A valine in one of the target's loops sits where the two chains of an antibody Fv meet, with side chains from both pressed against it. The target is a DUF2917 domain-containing protein from Neisseriales, and the sequence shown may be just one domain of it.

Target: MNTQLSLTPNEVIRLPTGSRWECVGGIGWLTQHGQDVKLRCGFAIDITDPAGAVVEAMGGALQLRLSDSAPVAFGRLIESRRRLA

Starting Fv: VH: QVQLVQSGGEVKKPGASVKVSCKASGYTSTGYDISWVRQAPGQGLEWMGWIDTNSGDTKYAQKVQGRVSMTIDTHTSTANMELRSLRSDDTAVYYCAKIKGIGGGIYLNYAFDVWGQGTTVTVSS VL: DVVMTQSPLSLPVTLGQPASISCRSSQSLRTPNGNNILSWFQQRPGQSPRRLIYKASNRASGVPDRFSGSGSGTDFTLKISRVEAEDVGVYYCMQVLHYPPTFGGGTKVEIK

The structures here are all computed, and every effect on binding is a judgment from a predicted interface, not a measurement. HC and LC mark the antibody's heavy and light chains, each numbered sequentially; residues without either label belong to the target.

At the start, CDR-H3 runs alongside that valine, V12, and its neighbor R14, forming backbone hydrogen bonds to both. CDR-L1 meets V12, W29 and E56, while CDR-L3 reaches R14 and V54. Each round makes a change to the incumbent, the best design so far, and is judged against it.

## Round 1: HC G105V

With HC G105V, the design is predicted to bind better. The glycine, in CDR-H3, only grazes the target from I13 to P16. Valine supplies a branched, nonpolar side chain that packs against L5, I13, L15 and W21. Covering this hydrophobic patch probably outweighs the packing lost elsewhere: HC I102 with L5, HC Y107 with L7, and HC Y110 with E11. The valine is carried forward.

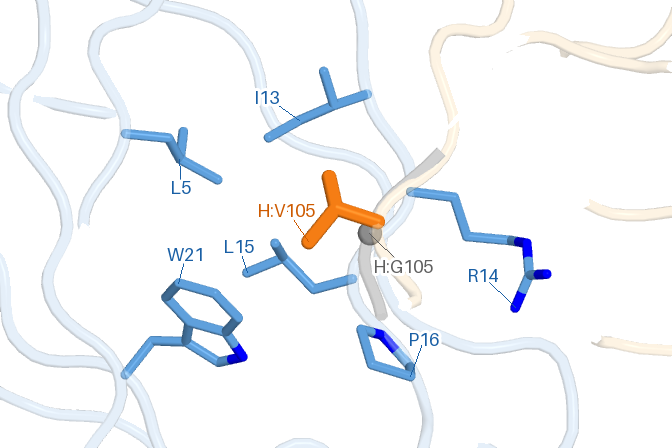
HC G105V beside L5, I13, L15 and W21, with the old side chain in gray, the new one in orange and target residues in blue. Only one of the repeated predictions is pictured each time, with dashes for its possible hydrogen bonds; the description keeps to bonds found in a majority of the models.

## Round 2: HC G103L

HC G103L is also predicted to bind better. This CDR-H3 glycine has no consistent contact with the target, whereas leucine reaches T3 and W21. The broad tryptophan ring suits an aliphatic partner, and the leucine appears to extend the nonpolar cover that HC V105 provides. The incumbent now holds both changes.

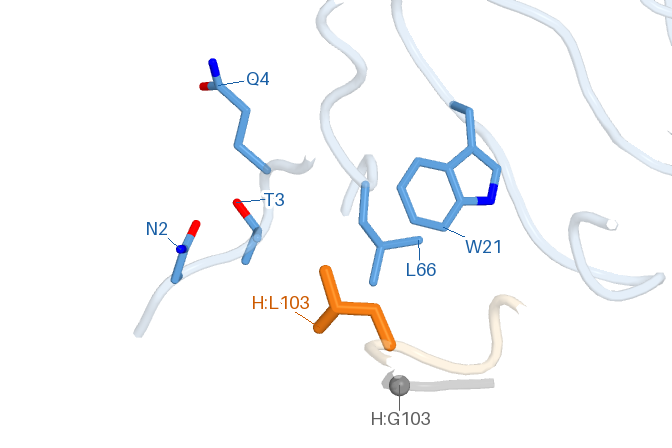
HC G103L with target residues T3, Q4 and W21.

## Round 3: HC N109E

The HC N109E variant is predicted to bind far worse. The asparagine, farther along CDR-H3, hydrogen-bonds to the backbone of V12. Glutamate loses that bond and lies against E11, bringing two negative charges together. The missing bond and the repulsion probably both contribute, and the asparagine stays.

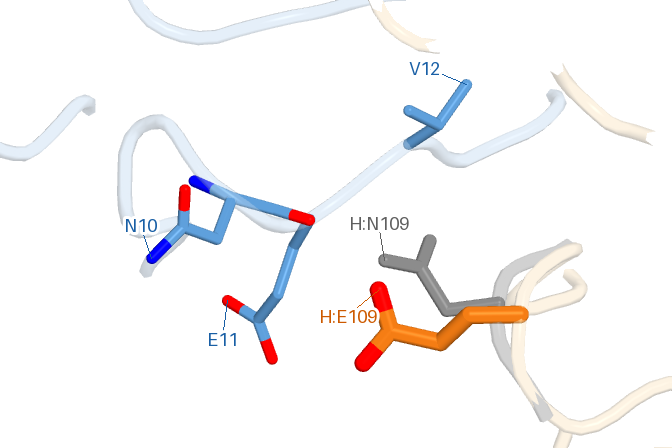
HC N109E next to target residues N10, E11 and V12.

## Round 4: HC Y107D

Changing HC Y107 to aspartate, HC Y107D, gives a design predicted to bind far worse. The tyrosine packs on E11 and I13 from CDR-H3. Aspartate is too short to replace the ring and puts a like charge near E11. HC L103 also loses its contact with W21, and HC N109 its bond to V12, suggesting that the disturbance spreads along the loop. The change is rejected.

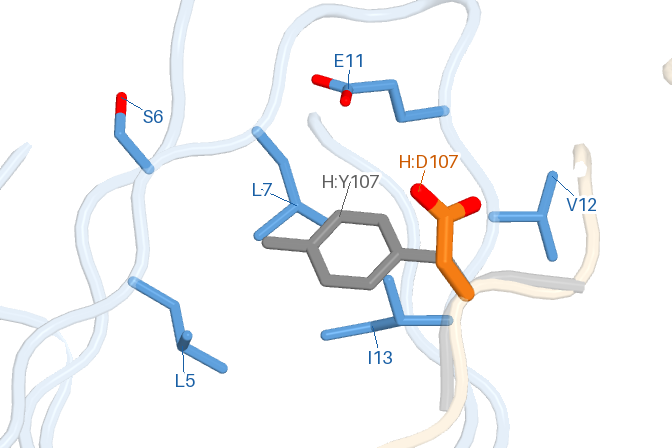
HC Y107D among target residues that include L7, E11 and I13.

## Round 5: LC V96A

LC V96A leaves predicted binding about the same. This CDR-L3 valine hydrogen-bonds to R14 through its backbone, while the alanine makes only marginal contact with R14. Neither the valine side chain nor that bond seems decisive here. With no gain, the incumbent stands.

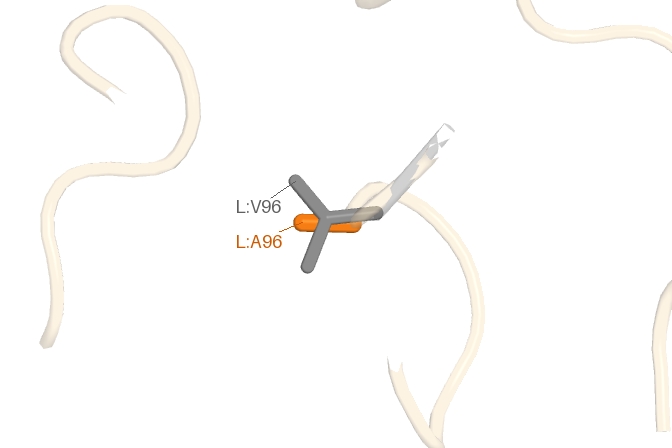
LC V96A, with no target residue near enough to be drawn.

## Round 6: HC N109W

With HC N109W, the Fv is predicted to bind far worse. Tryptophan packs on E11 but gives up the asparagine's bond to the V12 backbone. HC L108 gains contact with V54, while HC L103 loses W21 and HC Y107 loses E11. Since tryptophan is uncharged, repulsion cannot be the only way to harm this position. The lost bond is common to both replacements, and the bulky ring may also displace its neighbors. Asparagine is retained.

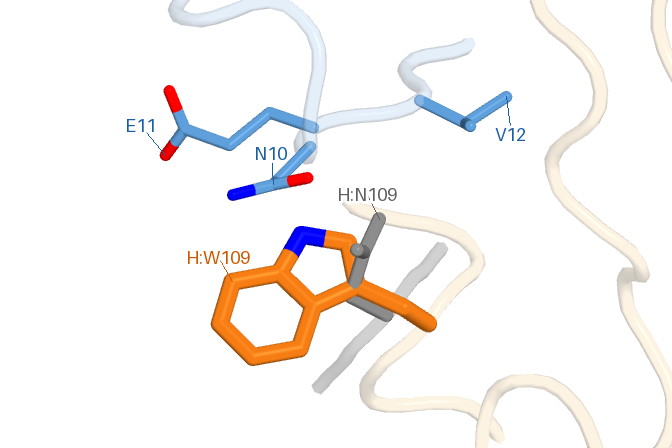
HC N109W beside target residues N10, E11 and V12.

## Round 7: HC L108Q

The design carrying HC L108Q is predicted to bind far worse. In the incumbent, this CDR-H3 leucine forms a backbone-to-backbone hydrogen bond with V12 and packs on V12, I13 and R14. Glutamine preserves the bond but none of the packing. This points to the side chain as the important difference: a polar amide is a poor substitute for leucine against a largely nonpolar surface. The leucine remains.

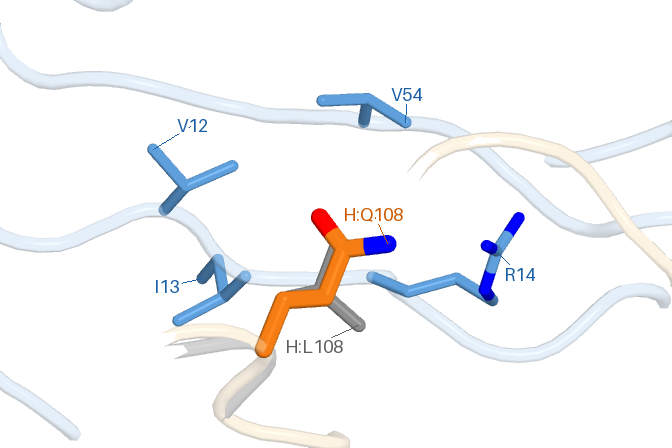
HC L108Q with target residues V12, I13, R14 and V54.

## Round 8: LC N35T

For LC N35T, predicted binding is essentially unchanged. The CDR-L1 asparagine packs on V12 and hydrogen-bonds to E56 and the backbone of P9. Threonine keeps the V12 and E56 interactions but loses the P9 bond. Elsewhere, LC P32 gains contact with D36, LC T31 loses its packing on V12, and HC K59 loses its bond to the P50 backbone. Either small polar residue seems adequate, and the incumbent is kept.

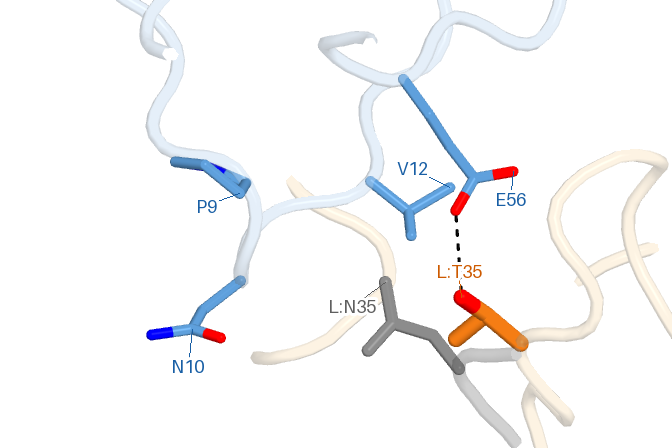
LC N35T near target residues P9, N10, V12 and E56.

## Round 9: LC T31I

LC T31I is predicted to bind worse. The threonine, in CDR-L1, packs on V12 and E56 and hydrogen-bonds to E56. Isoleucine keeps the packing but has no hydroxyl to offer the carboxylate, a likely reason for the decline.

Other contacts shift too. E11 gains a salt bridge with HC K100, plus a hydrogen bond and packing with HC Y110. Meanwhile, HC L108 loses its packing on I13, and the bonds from HC K59 to P50 and LC N33 to A57 disappear. Threonine stays.

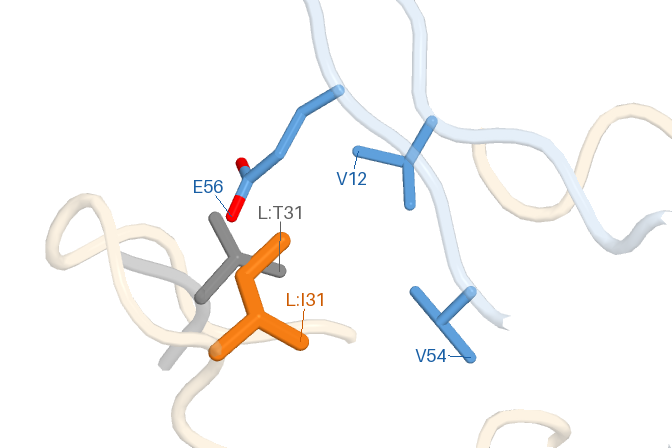
LC T31I facing target residues V12, V54 and E56.

## Round 10: LC N33Q

The LC N33Q variant is predicted to bind better. Both amide residues pack on E56 from CDR-L1 and hydrogen-bond to it through their backbone. Glutamine, longer by one methylene, loses the asparagine's bond to the A57 backbone and adds no new contact, so the contacts do not explain the gain. The glutamine joins HC G105V and HC G103L in the incumbent.

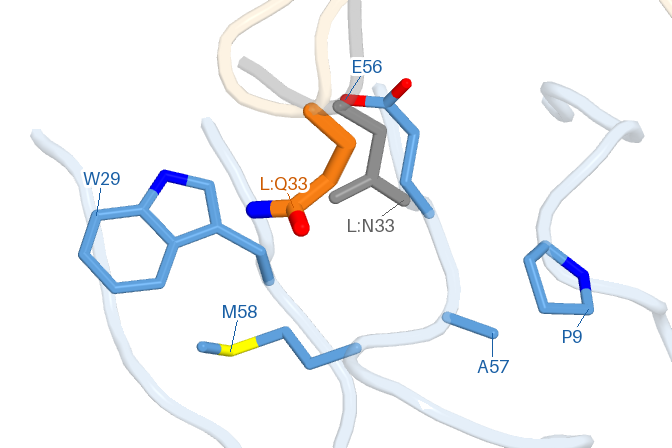
LC N33Q with target residues W29, E56, A57 and M58.

## Round 11: HC I102N

HC I102N makes no appreciable difference to predicted binding. This CDR-H3 isoleucine has lost its packing on L5 in round 1 and now only brushes it, as does the asparagine. A side chain with so little contact can apparently switch from nonpolar to polar at little cost. The change is not adopted.

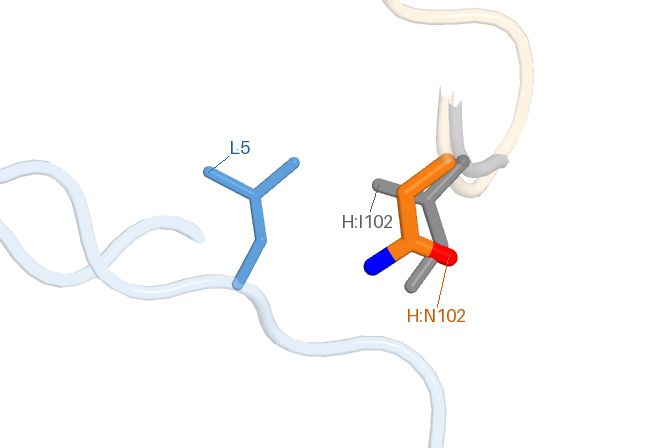
HC I102N near target residue L5.

## Round 12: LC T31Y

With LC T31Y, the design is predicted to bind worse. Tyrosine packs on V12, W29, the target's own T31, V54, V55 and E56. It hydrogen-bonds to the backbones of W29, target T31 and V54, and to the side chain of target T31. Yet threonine's bond to E56 is gone, and HC L103 loses a contact it has in the incumbent with Q4. As with isoleucine, the missing E56 bond may matter more than what is gained. The incumbent holds.

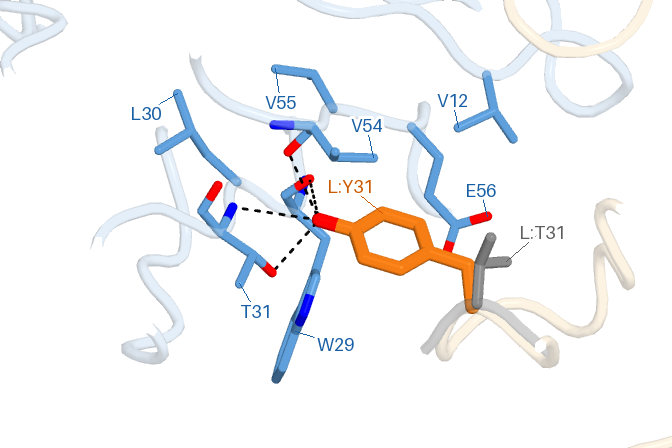
LC T31Y among target residues that include V12, W29, T31, V54 and E56.

## Round 13: LC Q33P

LC Q33P yields an Fv predicted to bind worse. Proline packs on W29 as well as E56, but the backbone hydrogen bond to E56 is lost. Proline has no backbone NH to donate and restricts the loop's shape, which could explain why it falls short of glutamine. HC L108 gains contact with V54, while HC L103 loses Q4 and LC T31 loses V12. Glutamine is kept.

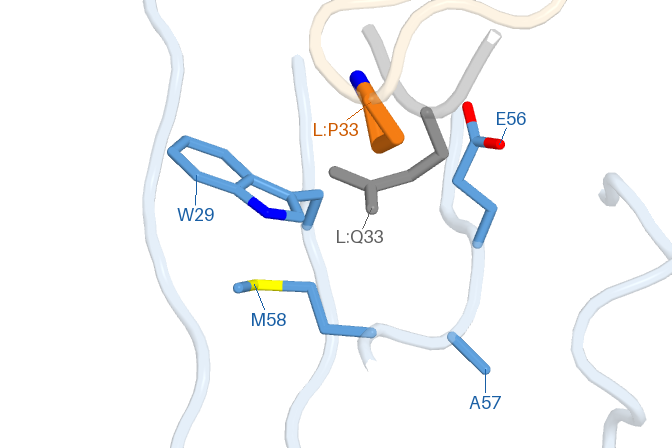
LC Q33P beside target residues W29, E56, A57 and M58.

## Round 14: HC N109G

The HC N109G design is predicted to bind worse. Glycine scarcely contacts V12 and cannot make the asparagine's side-chain bond to its backbone. HC W50 gains packing on R14, but HC L103 loses Q4 and W21. All three replacements at this position forfeit the V12 bond; the larger penalties for glutamate and tryptophan suggest added costs from charge and bulk. Asparagine remains in place.

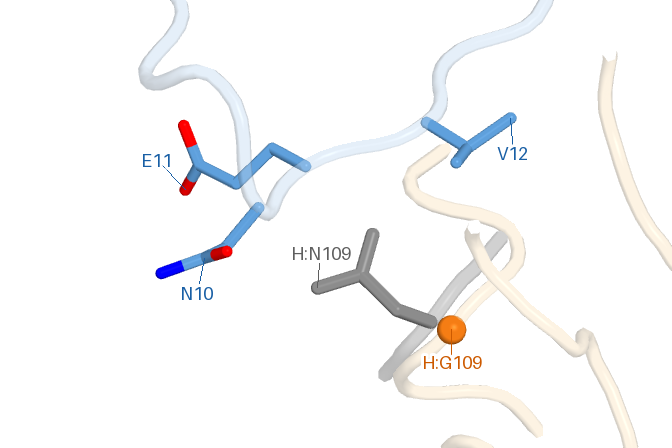
HC N109G with target residues N10, E11 and V12.

## Round 15: LC P32F

LC P32F is predicted to bind worse than the incumbent. The CDR-L1 proline packs on W29. Phenylalanine keeps that contact, reaches M58 and adds a backbone hydrogen bond to E56, while LC Q33 gains a bond to the A57 backbone. These gains do not account for the outcome. Proline's rigidity may help shape the loop here, and it is retained.

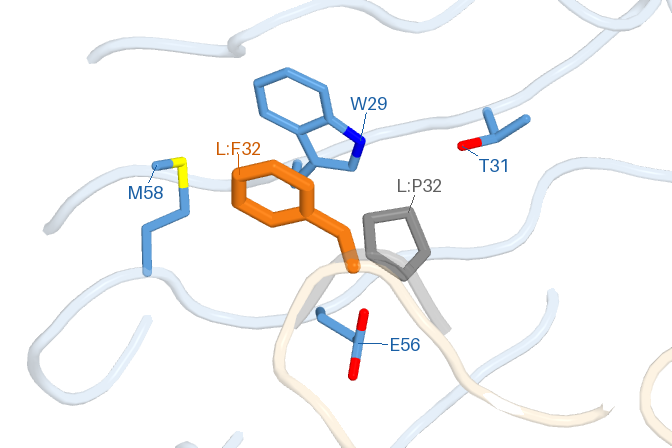
LC P32F next to target residues W29, T31, E56 and M58.

## Round 16: LC V96A

LC V96A, now made in an incumbent that includes LC N33Q, again leaves predicted binding about level. This time alanine preserves valine's backbone bond to R14. The similar outcome with and without that bond suggests that this position contributes little. Valine stays.

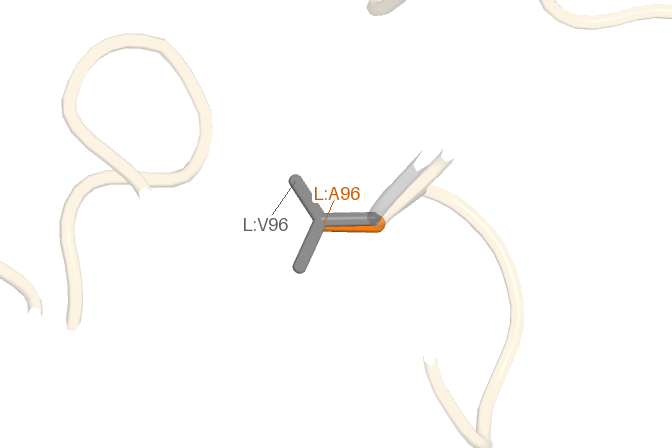
LC V96A, with no target residue within drawing range.

## Round 17: LC T31D

With LC T31D, the Fv is predicted to bind far worse. The complex has no reliable modelled arrangement, so no contacts can be assigned to the aspartate. It replaces a hydroxyl that bonds to E56 with a negative charge, making repulsion a plausible but unconfirmed cause. The change is discarded.

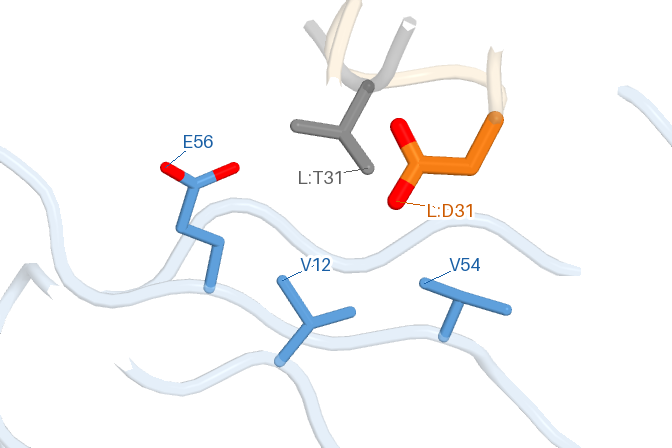
LC T31D with target residues V12, V54 and E56.

## The resulting design

The best design is the incumbent from round 10, carrying HC G103L + HC G105V + LC N33Q. Its interface is modelled with confidence, and it is predicted to bind far better than the starting Fv.

Final Fv: VH: QVQLVQSGGEVKKPGASVKVSCKASGYTSTGYDISWVRQAPGQGLEWMGWIDTNSGDTKYAQKVQGRVSMTIDTHTSTANMELRSLRSDDTAVYYCAKIKGILGVIYLNYAFDVWGQGTTVTVSS VL: DVVMTQSPLSLPVTLGQPASISCRSSQSLRTPQGNNILSWFQQRPGQSPRRLIYKASNRASGVPDRFSGSGSGTDFTLKISRVEAEDVGVYYCMQVLHYPPTFGGGTKVEIK

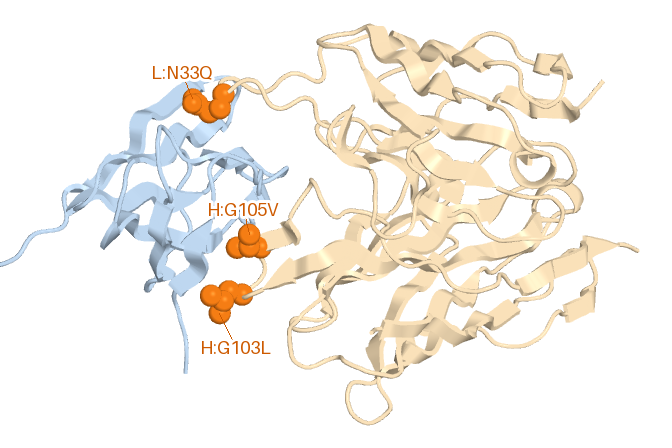
The whole final complex, with the target in pale blue, the Fv in pale orange and side chains that differ from the start as orange spheres.

## What this target wants

The predictions favor nonpolar cover for the patch around L5, I13, L15 and W21, supplied by valine at HC 105 and leucine at HC 103. Along E11 to R14, they favor backbone pairing through HC I106 and HC L108, supported by an aromatic ring at HC 107, leucine's packing at HC 108, and asparagine at HC 109 bonded to the V12 backbone.

Around E56, they favor a small hydrogen-bond donor, threonine, at LC 31, followed by proline against W29 at LC 32 and glutamine at LC 33, whose backbone can bond to E56. LC 35 accepts asparagine or threonine, and HC 102 and LC 96 tolerate the replacements tried.

The predictions disfavor acidic side chains near E11 or E56, a polar residue in place of HC L108, proline at LC 33, and large rings at HC 109, LC 31 or LC 32. Added bulk is favored where it covers the hydrophobic patch, but extra contacts do not make up for losing the hydrogen bonds of HC N109 or LC T31.